# Side-chain substitutions in a minibinder against a Helicobacter type II restriction endonuclease

Target sequence: MQGISYMIDSTNKALSDEIISLVEQILDSKAKDPTTDTKELESKIDNLVYKLYNLTESEIKTIEGK

Starting binder sequence: SLLLRLQKAIGYWFFRKARKNPKLSPAQKRIFLRMIREVKIELENIKEYVQKMDDEDIKELHKEVLEEFDELEKILENN

This is the structural model for those sequences.
């Protein structure tokens, strides 16, 4: 078992598509207006990445500096 | 391909979370390095398949993403 699946199943595909979409939204918004507030979108990406990597609650708290 | 697009998006995430934060703790670095190394393994696993594809944009994307993760790893190892 890997932390990131090298064969994307239906669950990982949904996570992957959403991460890609959110990052593209942020980059497109920043290209149009570099001062765009992307904090909420970045928080969504954080949670999706944590799910994709199957991080534990302890690891998430560590990454977030708590 | 979907995998390369995902890996590129993950690179952006690492750029924001790890590369732009010079105050990472040793514990944070260990988690990020593990995650980065998993991506690099996947990039190496698909290398031959990408090289055989008749699509120069895909080959360039693979090279770009691999270079980004190599740089991220070096920054975190040396920080």
């Amino acid at each position: 078992m890997q932390g990131i699946s090298y064969m994307i199943d239906s669950t990982n595909k949904a996570l992957s598509d959403e991460i890609i979409s959110l990052v593209e939204q942020i980059l497109d918004s920043k290209a149009k207006d570099p001062t765009t507030d992307t904090k909420e979108l970045e928080s969504k990406i954080d949670n999706l990445v944590y799910k994709l990597y199957n991080l534990t609650e302890s690891e998430i708290k560590t990454i977030e500096g708590k | 391909s979907l995998l390369l697009r995902l890996q590129k998006a993950i690179g952006y995430w690492f750029f924001r979370k790890a590369r732009k934060n010079p105050k990472l703790s040793p514990a944070q670095k260990r988690i990020f390095l593990r995650m980065i190394r998993e991506v690099k393994i996947e990039l190496e696993n698909i290398k031959e398949y990408v090289q055989k594809m008749d699509d120069e944009d895909i080959k360039e994307l693979h090279k770009e993403v691999l270079e980004e993760f190599d740089e991220l790893e070096k920054i975190l190892e040396n920080n």

The target was a Helicobacter type II restriction endonuclease, possibly a single domain of it, and the site was largely helical. Helix 1 of the 79-residue binder lay across a hydrophobic target surface that included Ile20, Val23, Val49 and Leu52, bordered by the acidic Glu24, Glu42 and Asp46. Helix 2 covered the target from Tyr53 to Ile63. All complexes were modeled, and the binding outcomes drawn from them are predictions, not measurements.

## The Ile20 and Tyr53 surfaces

Leucine in place of Ala9, on binder helix 1, gave a far poorer predicted binder. Both residues rested on target Ile20 and Val23, but in the mutant, binder Arg5 lost its packing against target Ile20, and binder Tyr12 lost target Val23 and Ile26. The branched side chain probably crowded its neighbors, outweighing new contacts at target Tyr53.

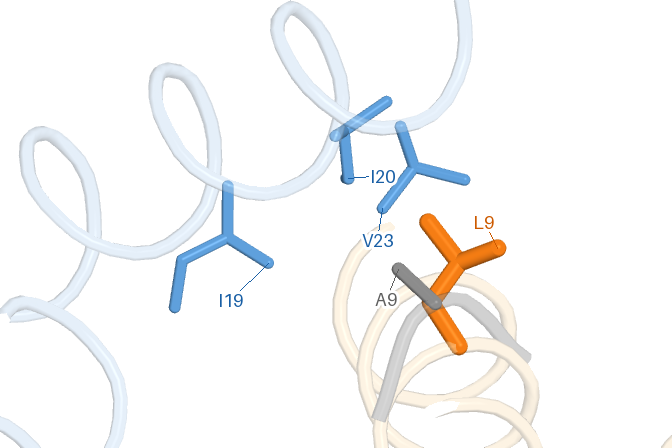
Leucine (orange) in place of binder Ala9 (gray), with target Ile19, Ile20 and Val23 in blue. In every panel, a dashed line is a polar contact in that particular model; the text follows the consensus of the predictions, so the two can differ.

Leucine in place of Glu38, on helix 2, left predicted binding essentially unchanged. Glutamate had only grazed target Gly3, Ile4 and Tyr53, whereas leucine packed against Tyr53, apparently to little benefit.

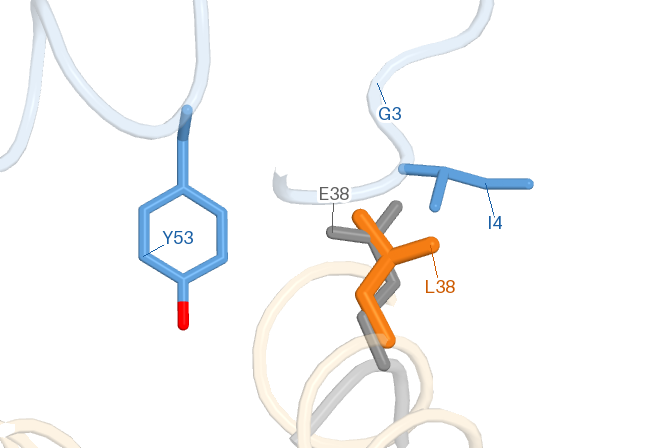
Leucine in place of binder Glu38, with target Gly3, Ile4 and Tyr53.

With lysine in place of Arg5, on helix 1, the mutant was expected to bind about as well as the running best. Lysine kept the contact with target Ile20 but, despite its positive charge, lost the salt bridge to target Glu24.

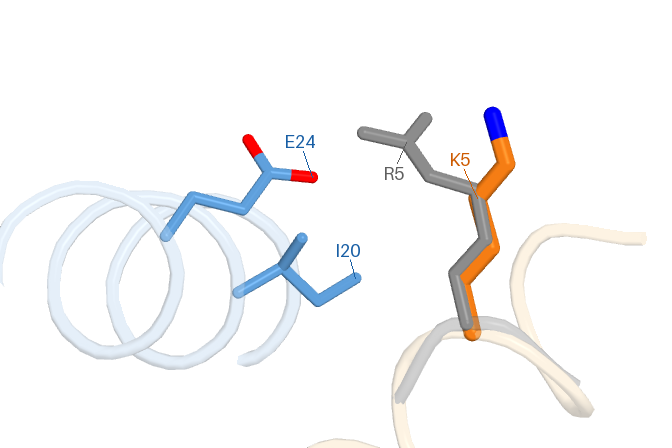
Lysine in place of binder Arg5, with target Ile20 and Glu24.

Isoleucine in place of Ala9 was predicted to impair binding. It retained target Ile20 and Val23, but binder Tyr12 again lost target Val23 and Ile26, and binder Leu6 lost target Leu52. As with leucine, branched bulk seemed to disturb the surrounding fit.

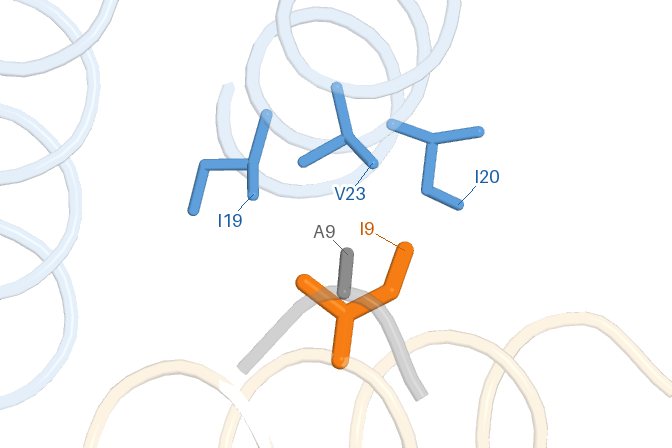
Isoleucine in place of binder Ala9, with target Ile19, Ile20 and Val23.

Phenylalanine in place of Arg5 made little difference to predicted binding. Its ring lay against target Ile20, as arginine had, but could not pair with target Glu24, suggesting that this salt bridge was dispensable.

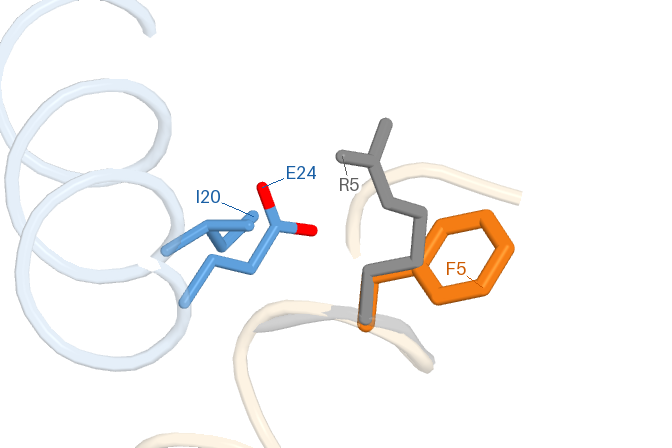
Phenylalanine in place of binder Arg5, with target Ile20 and Glu24.

The mutant with valine in place of Met35, on helix 2, was predicted to bind more weakly. Methionine had spanned target Tyr53 and Leu55, while valine touched only Tyr53. The shorter side chain probably lacked the reach to cover this hydrophobic patch.

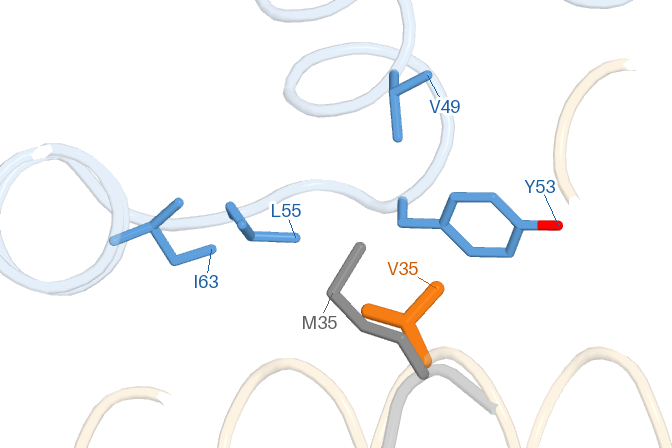
Valine in place of binder Met35, with target Val49, Tyr53, Leu55 and Ile63.

Methionine in place of Arg5 produced a comparable predicted binder. It too kept target Ile20 and gave up target Glu24, consistent with a position where varied side chains could supply the nonpolar contact.

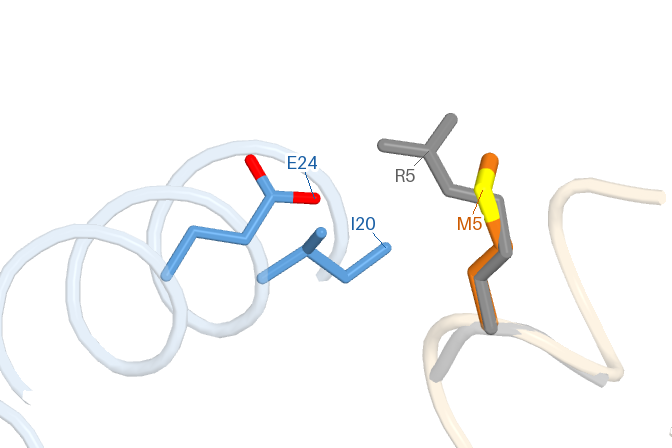
Methionine in place of binder Arg5, with target Ile20 and Glu24.

Lysine in place of Ala9 had no clear effect on predicted binding. It kept target Ile20 and Val23 and reached target Glu24, which lost its salt bridge to binder Arg5. Binder Tyr12 lost target Ile26 but this time held Val23. A flexible, unbranched chain may have fitted where leucine and isoleucine did not.

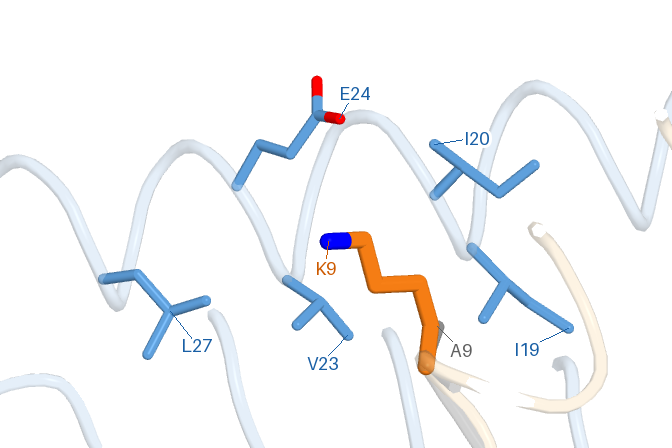
Lysine in place of binder Ala9, with target Ile20, Val23 and Glu24.

## The patch around Leu52 and Tyr53

Tryptophan in place of Ile10, on helix 1, was expected to make a weaker binder. It packed against target Val49, Leu52 and Tyr53, which isoleucine had scarcely reached, but binder Leu6 lost target Ser16, Ile19 and Leu52. The large indole apparently filled this space at its neighbor's expense.

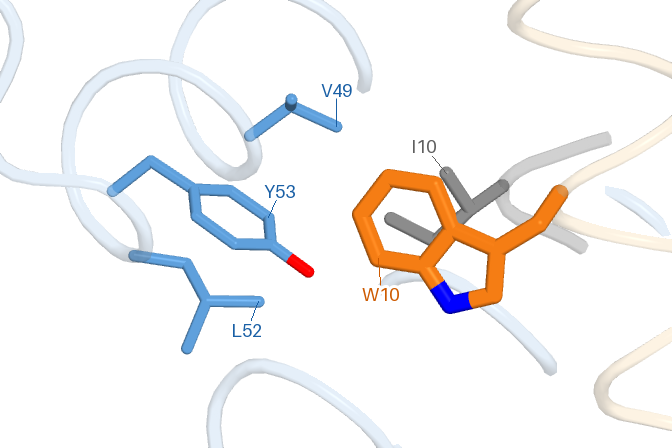
Tryptophan in place of binder Ile10, with target Val49, Leu52 and Tyr53.

Tryptophan in place of Val39, on helix 2, yielded a poorer predicted binder. Valine had only brushed target Ile4 and Tyr53, whereas tryptophan lay against target Met7 and Tyr53 and hydrogen-bonded to the latter. These added contacts did not explain the decline.

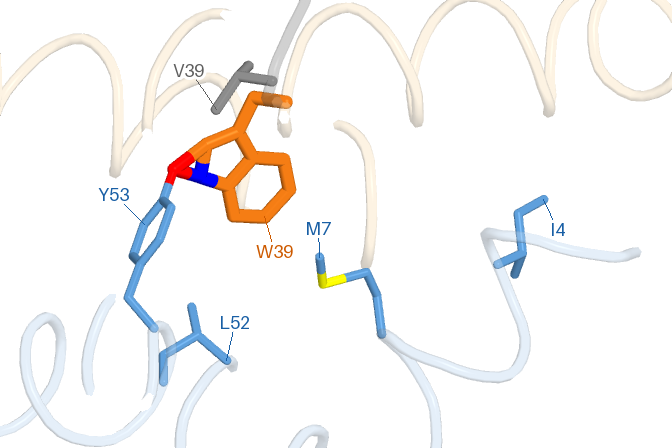
Tryptophan in place of binder Val39, with target Ile4, Met7 and Tyr53.

Serine in place of Leu6, on helix 1, was predicted to impair binding. It kept target Ser16 and Ile20 but lost target Ile19 and Leu52. The small, polar side chain probably left hydrophobic surface uncovered. The starting design was still the running best.

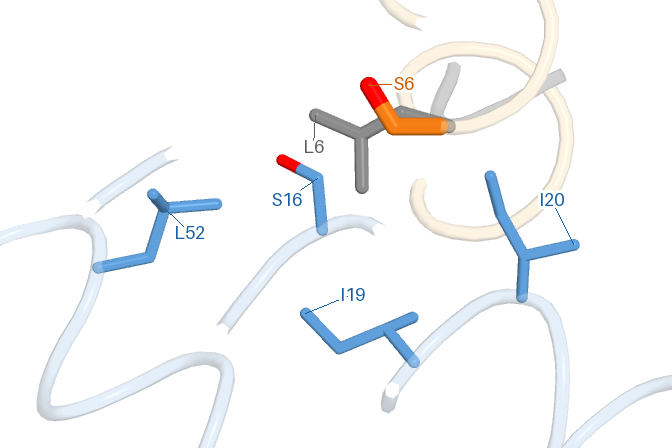
Serine in place of binder Leu6, with target Ser16, Ile19, Ile20 and Leu52.

Leucine in place of Ile10 was predicted to improve binding. Glancing contacts with target Val49, Leu52 and Tyr53 became full packing, without the disruption that tryptophan had caused. Leucine branches one carbon farther from the backbone than isoleucine, which likely placed the same volume nearer the target. This mutant became the running best.

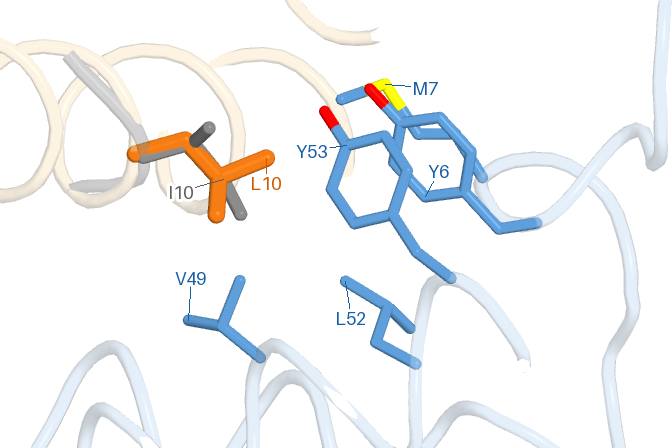
Leucine in place of binder Ile10, with target Val49, Leu52 and Tyr53.

On the Leu10 background, methionine in place of Glu38 left predicted binding about the same. Methionine settled against target Tyr53, which glutamate had hardly met. As with leucine at position 38, the extra nonpolar contact seemed to matter little.

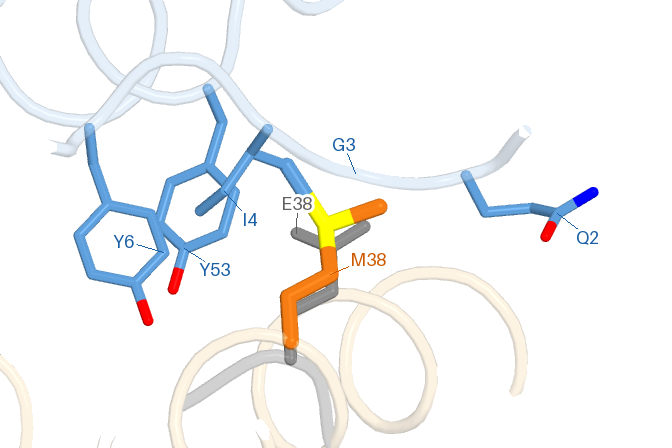
Methionine in place of binder Glu38, with target Ile4, Tyr6 and Tyr53.

With leucine in place of Val39, the mutant was predicted to bind more weakly. Leucine, like valine, only skimmed target Tyr53, and binder Leu10 lost its packing on that ring. Together with the tryptophan result, this suggested that position 39 tolerated added bulk poorly.

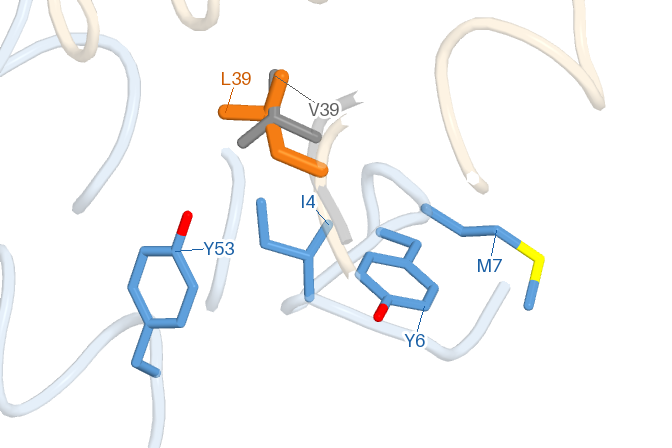
Leucine in place of binder Val39, with target Tyr6, Met7 and Tyr53.

## The contact face of helix 1

Tyrosine in place of Arg16 was predicted neither to improve nor to impair binding. A hydrogen bond and packing against target Glu42 replaced the salt bridge to that residue, perhaps an even exchange. The substitution was not kept.

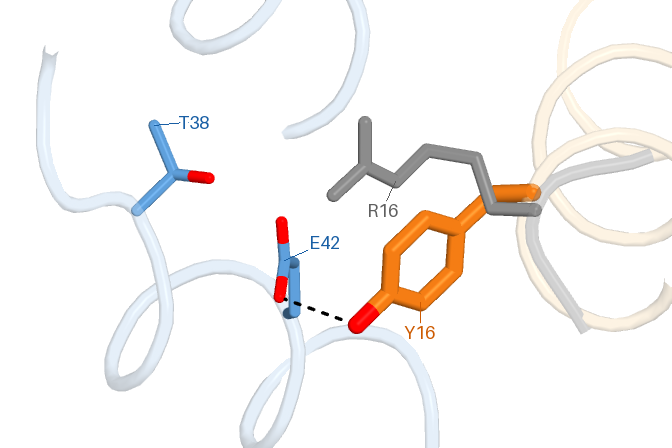
Tyrosine in place of binder Arg16, with target Thr38 and Glu42.

The mutant with tryptophan in place of Tyr12 was predicted to bind more tightly. In the running best, tyrosine had contacted target Val23 and Leu27, whereas tryptophan contacted Val23 and Ile26. Its broader ring probably covered this aliphatic surface better. Trp12 was carried forward with Leu10.

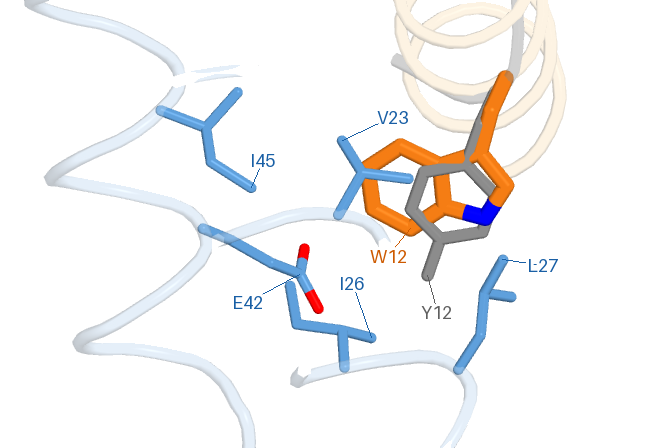
Tryptophan in place of binder Tyr12, with target Val23, Ile26 and Leu27.

Tyrosine in place of Leu6 was expected to give a much weaker binder. It kept target Ser16 and Leu52 and gained Met7 and Ile20, but lost Ile19. Binder Leu10 also lost target Leu52, and binder Leu2 lost target Ser16. The ring was probably too large for this space, and since serine had also lost Ile19, leucine's fit against that target residue appeared important. Leu6 was retained.

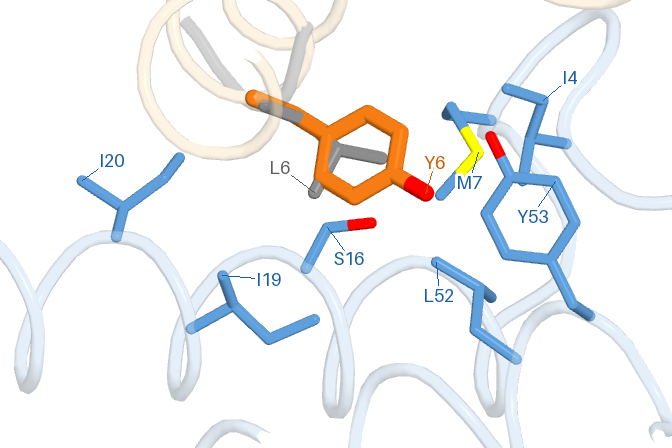
Tyrosine in place of binder Leu6, with target Met7, Ser16, Ile19, Ile20 and Leu52.

## The interface as a whole

The best design combined leucine in place of Ile10 with tryptophan in place of Tyr12, and it was a far better predicted binder than the starting design.

Final binder sequence: SLLLRLQKALGWWFFRKARKNPKLSPAQKRIFLRMIREVKIELENIKEYVQKMDDEDIKELHKEVLEEFDELEKILENN

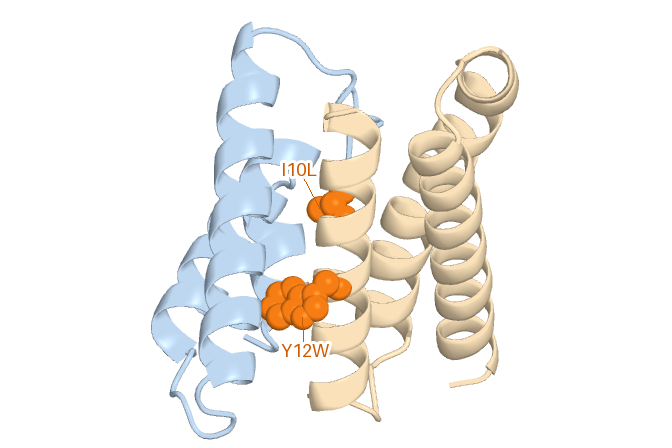
The final complex, with the target pale blue, the binder pale orange, and binder Leu10 and Trp12 as orange spheres.

Its interface was modeled with confidence. On helix 1, binder Leu6 met target Ile19 and Leu52, Leu10 met target Val49, Leu52 and Tyr53, and Trp12 met target Val23 and Ile26. Binder Trp13, which was never varied, lay against target Ile45, Val49 and Tyr50 and hydrogen-bonded to target Asp46. On helix 2, Met35 spanned target Tyr53 and Leu55, while the untested Gln28, Ile31 and Phe32 gathered around target Ile63.

The predictions favored a closely fitted hydrophobic face on the binder: leucine at positions 6 and 10, tryptophan at 12, the long methionine at 35, and the compact alanine and valine at 9 and 39. Basic residues complemented the target's acidic border, although the salt bridges from binder positions 5 and 16 were replaceable, and a hydrophobic residue at 38 added little. The predictions disfavored branched bulk at 9, aromatic rings at 6 or 10, larger residues at 39, and shorter ones at 6 or 35. New contacts were generally not favored when they cost neighboring residues their packing.